An asparagine on a short loop between two helices marks this site on the target, a protein from Cyanophyceae annotated as eukaryotic translation initiation factor 3 subunit E (possibly one domain of it). All structures and binding outcomes here are computed; none is measured.

Target: MEPLTLLATGVTIILTGALTRVGELSLDGAIAQLKNLIVVKSPEIWKQLEATAKNPAALPKTIEVMATLLEDQELREVAEQVTKENESNPYVIQMINQNKQVTVSQSGIGNSQNNTFSL

Starting minibinder, 91 residues: SKEALVKFFEKNAEEYEKAADDPEKALKVVPKFMSELTQLVRKDPELVIKVLEEEAKKPGLSPAAKDFLENSLIWAKLVARQVKKEAEANN

That asparagine, target N55, takes hydrogen bonds from binder Y16 and D67, while binder helices 2 and 4 pack around target P56, L59 and P60. Each round makes substitutions in the baseline, the best binder so far.

## Round 1

With D67E/F68I/R81H, predicted binding falls far below the baseline. No reliable complex emerges. The original D67 hydrogen-bonds to target N55, F68 grazes target A57, and R81 forms a salt bridge with target E64. Histidine, mostly uncharged, may not sustain that bridge, but the substitutions cannot be separated here.

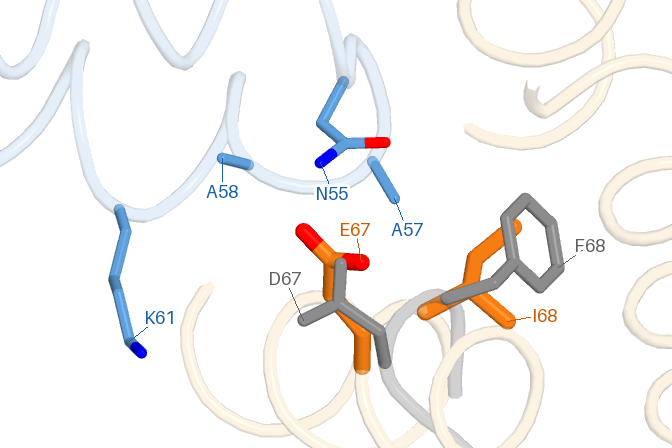
D67E and F68I near target N55, A57, A58 and K61, with old side chains gray, new ones orange and target residues blue. Only one of the repeated predictions is pictured each time, with dashes for its possible hydrogen bonds; the discussion ignores those that don't recur across predictions.

## Round 2

P31V yields a binder predicted to grip more firmly. In helix 2, proline packs against target L59; valine meets target Y91 instead. Binder Y16 adds a hydrogen bond to the target's A57 backbone, and binder I74 reaches target E64. Valine probably suits this hydrophobic patch, and it restores a backbone NH to the helix. P31V joins the baseline.

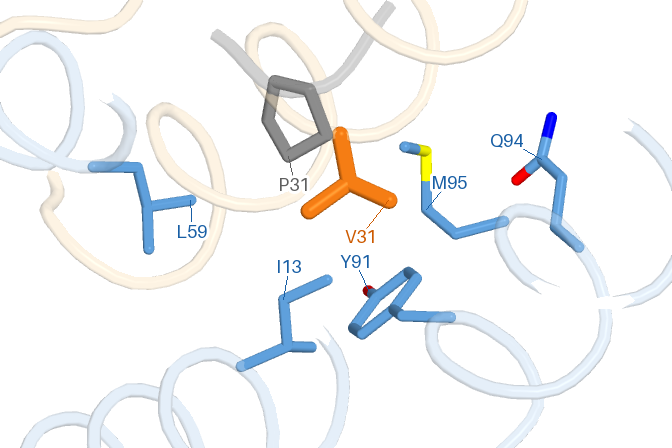
P31V among target L59, Y91, Q94 and M95.

## Round 3

K28M/R42F/F68P is a much weaker binder in the model. M28 still rests on target Y91. F42 keeps target V102 but lacks arginine's hydrogen bond to target N99. P68 leaves the target, and neighboring D67 loses target N55, suggesting that proline distorts helix 4.

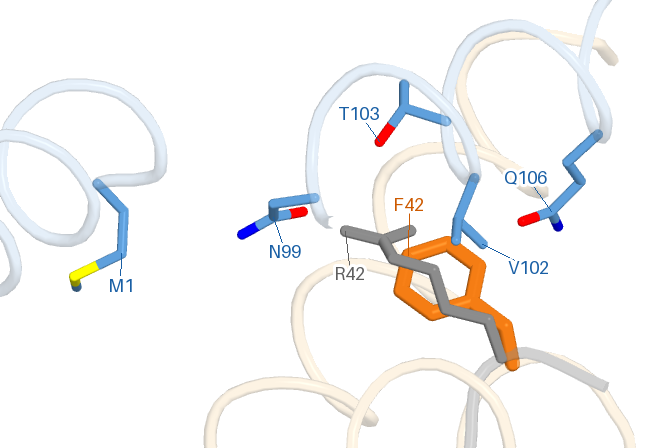
R42F beside target N99, V102 and T103.

## Round 4

S35A conserves the predicted affinity. Alanine gives up serine's hydrogen bond to target Q98 but packs against target Q94 and Q98, so the hydroxyl seems dispensable. The baseline keeps serine.

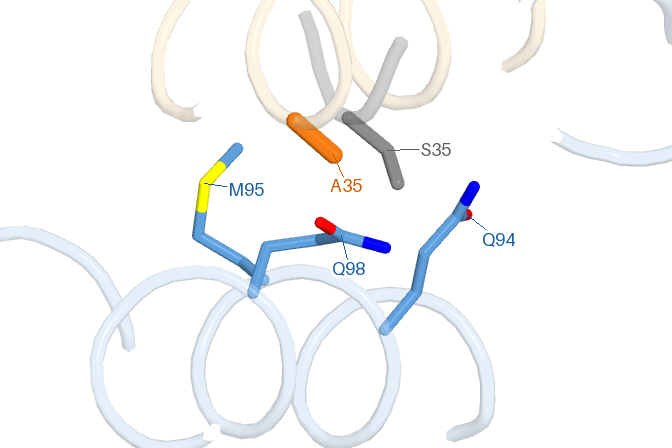
S35A beside target Q94, M95 and Q98.

## Round 5

For R42Y/D67H/N71A, computed binding worsens sharply. The model finds no convincing placement. In the baseline, R42 and D67 hydrogen-bond to target N99 and N55, and N71 lies against target A57, P60 and K61. Alanine may be too small to fill that space.

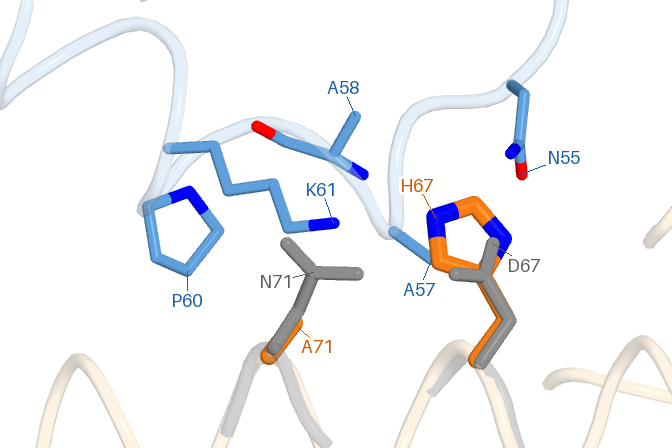
N71A and D67H overlaid on the baseline pose near target N55, A57, P60 and K61.

## Round 6

M34R/D67E/F68A moves modelled binding steeply downward. Its pose is uncertain. Besides altering the residues facing target N55 and A57, it puts a charge where methionine nestles among target L59, P60 and M95. Burying arginine there is a plausible, though unisolated, cause.

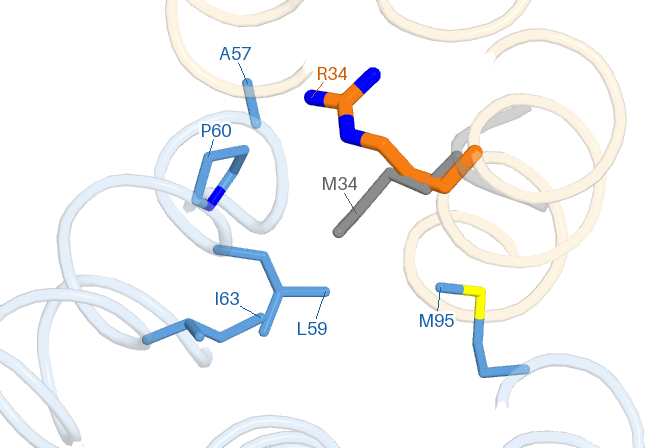
M34R overlaid on the baseline pose among target L59, P60 and M95.

## Round 7

K85R is predicted to grip about as firmly as the baseline. Arginine keeps lysine's salt bridge with target E2 and adds some packing there. Either positive side chain apparently serves, and lysine stays.

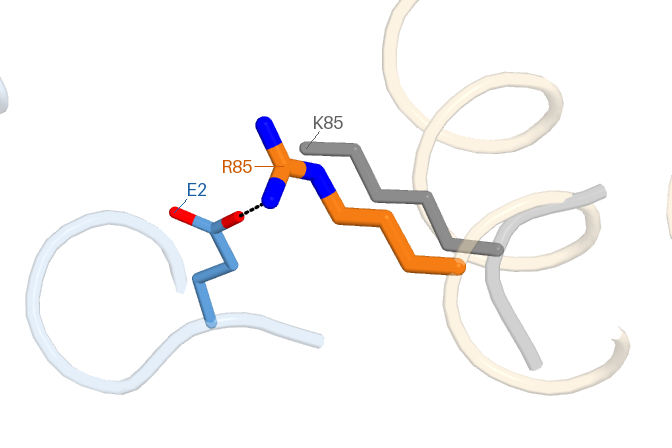
K85R beside target E2.

## Round 8

S35L/R42S/Q82N is an about equally effective binder in the model. L35 packs against target Q94 and Q98, hydrogen-bonding to the latter through backbone. S42 releases target N99 and V102, while the shorter N82 keeps target M1 but loses E2. These contacts may matter little, or leucine may compensate. The baseline is unchanged.

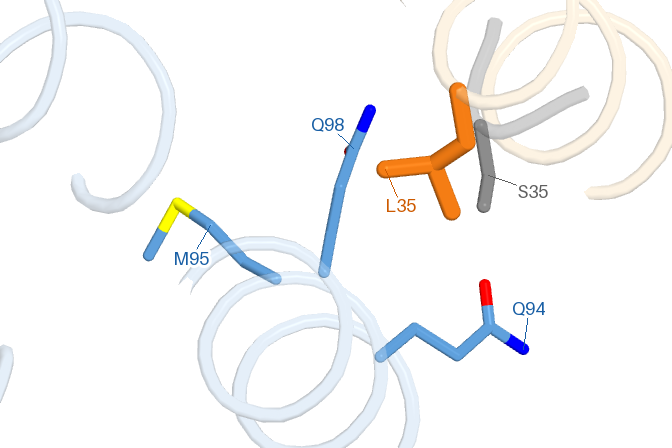
S35L beside target Q94, M95 and Q98.

## Round 9

N71I/I74V/K85N severely compromises the predicted affinity. No dependable pose remains. The substitutions place β-branched side chains where N71 and I74 cover target P60 and K61, and remove the charge paired with target E2. Any of these could contribute.

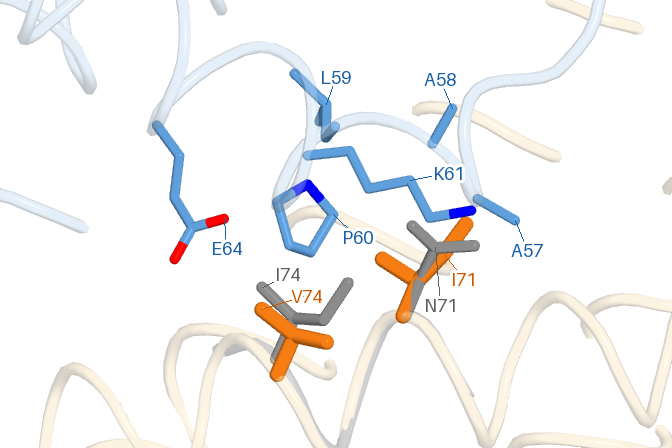
N71I and I74V overlaid on the baseline pose near target A57, P60, K61 and E64.

## Round 10

With R42Y alone, predicted binding holds. Tyrosine gives up target N99 and V102 and only brushes target M1. Arginine is retained but looks nonessential, which shifts suspicion for round 5 toward D67H and N71A.

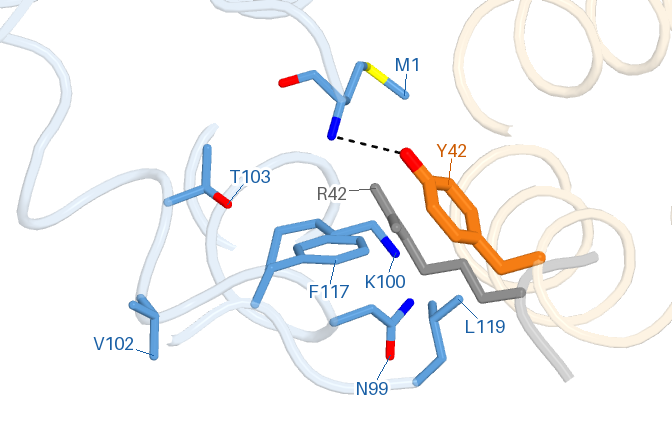
R42Y near target M1, N99 and V102.

## Round 11

D67E leaves computed binding about level. The longer carboxylate side chain still hydrogen-bonds to target N55 and also touches target A57. It is not adopted here, but is unlikely to explain rounds 1 and 6 by itself.

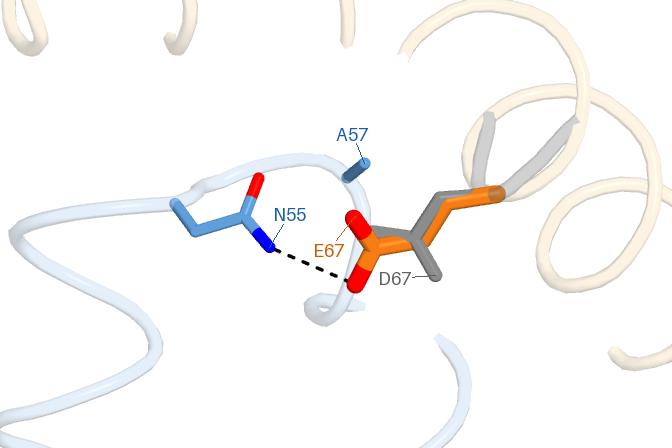
D67E beside target N55 and A57.

## Round 12

Y16W/E24L/Q82R yields a far looser predicted grip. The model cannot place it reliably. Tryptophan lacks the hydroxyl of Y16, a residue that hydrogen-bonds to target N55 and the A57 backbone. Q82's bond to the target's E2 backbone is also at stake, whereas E24 only skims target T20.

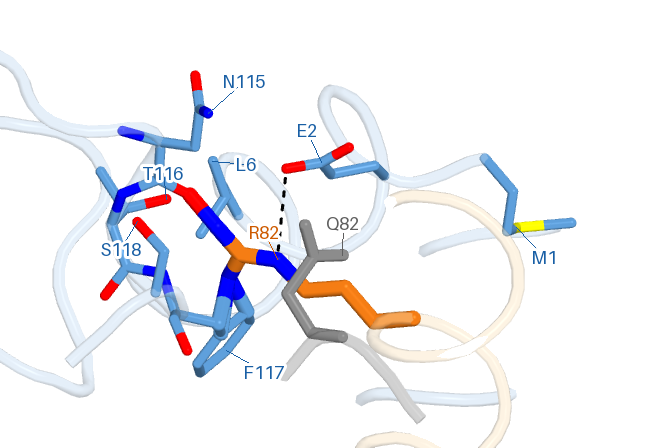
Q82R near target M1, E2 and L6.

## Round 13

Y16N/E24H/F68W is a weaker binder in the model. N16 hardly reaches target N55 and A57, H24 meets target V22, and W68 settles on target A57. The binder shifts, and its K28 and V31 leave target Y91. Tyrosine's reach may help hold the pose.

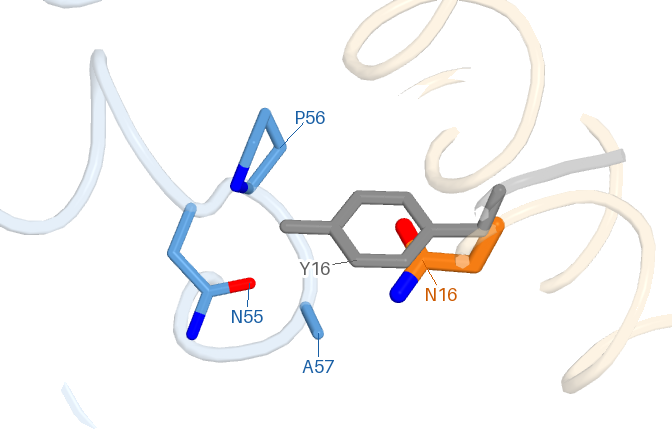
Y16N beside target N55, P56 and A57.

## Round 14

P23G/F68W/I74D lowers the predicted affinity. G23 loses target K54, and W68 again meets target A57. D74 retains target K61 but loses P60 and E64. A short, negative side chain plausibly fits poorly beside that glutamate, though the other substitutions may share the cost.

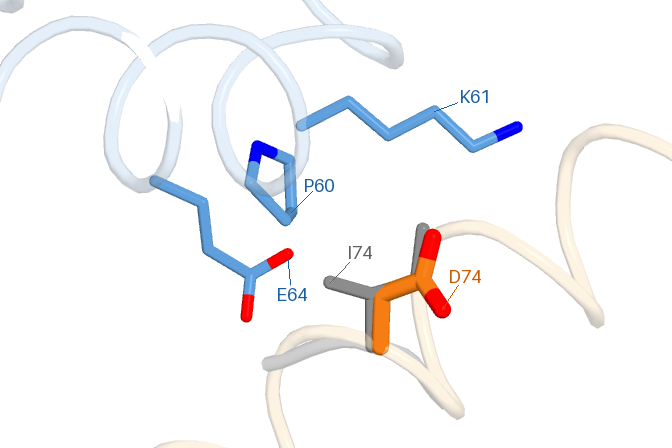
I74D beside target P60, K61 and E64.

## Round 15

With I74R, modelled binding holds. Arginine preserves isoleucine's packing on target P60, K61 and E64 and adds a salt bridge to E64, while binder L78 loses target T5. Enough carbon chain to cover the patch seems more useful than the added charge. Isoleucine stays.

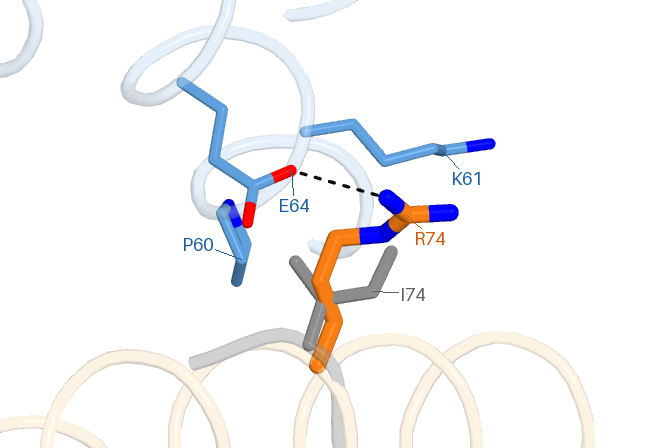
I74R beside target P60, K61 and E64.

## Round 16

K32D/D67E/N71Q moves predicted binding upward. D32 hydrogen-bonds to target Q94, which lysine scarcely reaches, and E67 maintains the bond to target N55. Q71 keeps target A57 and P60, adds A58, and hydrogen-bonds to the K61 backbone. Since D67E alone is neutral, the new hydrogen bonds are plausible contributors, though neither is isolated. All three substitutions enter the baseline.

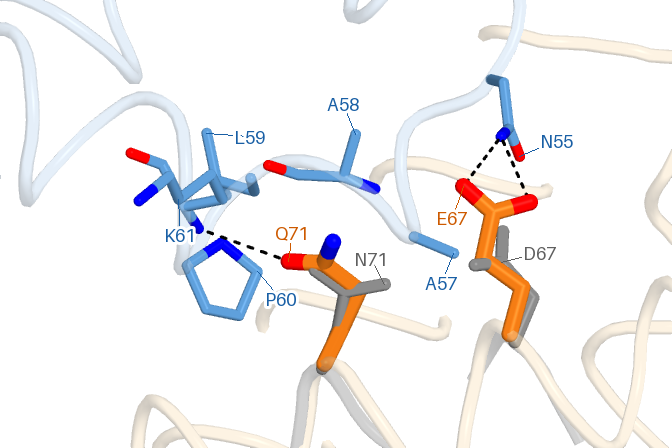
N71Q and D67E along target N55, A57, A58, P60 and K61.

## Round 17

A26G/S35A/R42Y is predicted to grip less firmly. Glycine nearly loses alanine's contact with target P56, A35 packs on target Q94 and Q98, and Y42 trades the bond to target N99 for packing on V102. Binder M34 also loses target M95. S35A and R42Y are each neutral on the earlier baseline, so the flexible glycine is the likeliest cause.

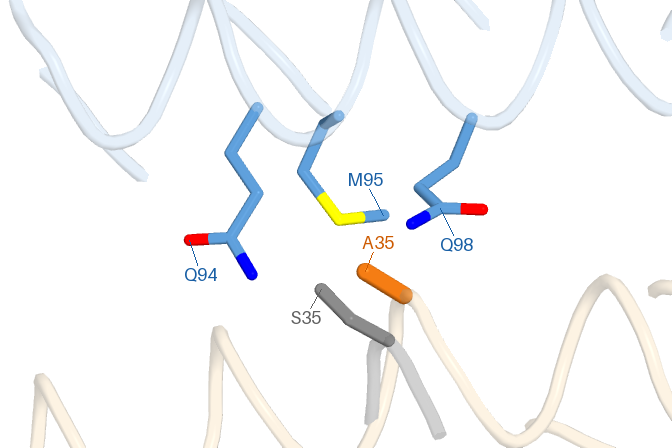
S35A beside target Q94, M95 and Q98.

## What the target asks of a binder

The best design carries P31V/K32D/D67E/N71Q and is predicted to bind far better than the start.

Final sequence: SKEALVKFFEKNAEEYEKAADDPEKALKVVVDFMSELTQLVRKDPELVIKVLEEEAKKPGLSPAAKEFLEQSLIWAKLVARQVKKEAEANN

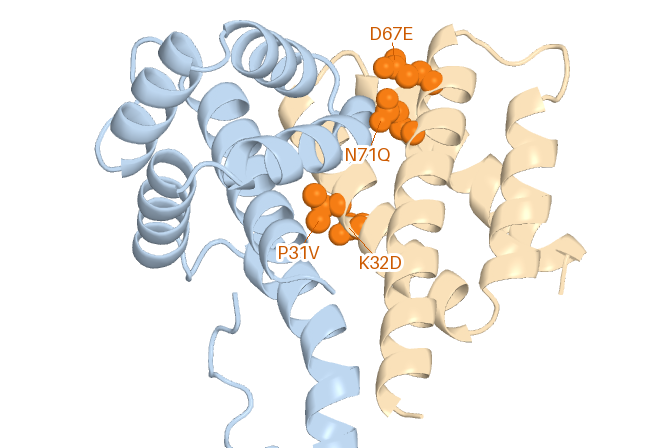
The final complex, with the target pale blue, the binder pale orange and side chains that differ from the start as orange spheres.

The predictions favor a hydrophobic core: binder A26, L27, V30, M34 and W75 over target P56, L59, P60 and I63, with V31 against target Y91 and M95. Valine at 31 is the only gain traced to a single substitution.

Around that core, they favor hydrogen-bonding side chains of suitable reach: tyrosine at binder position 16 and aspartate or glutamate at 67 for target N55, glutamine at 71 for the target's K61 backbone, and aspartate at 32 for target Q94. Binder position 74 accepts isoleucine or arginine, and 85 accepts lysine or arginine opposite target E2. Positions 35 and 42 appear tolerant.

The changes to avoid are less certain, because each comes in combination: charge at 34, glycine at 26, aspartate at 74, alanine or isoleucine at 71, and replacing Y16. Every variant altering binder F68 is also predicted to bind worse, although that residue only grazes the target, so it may support the binder's own fold.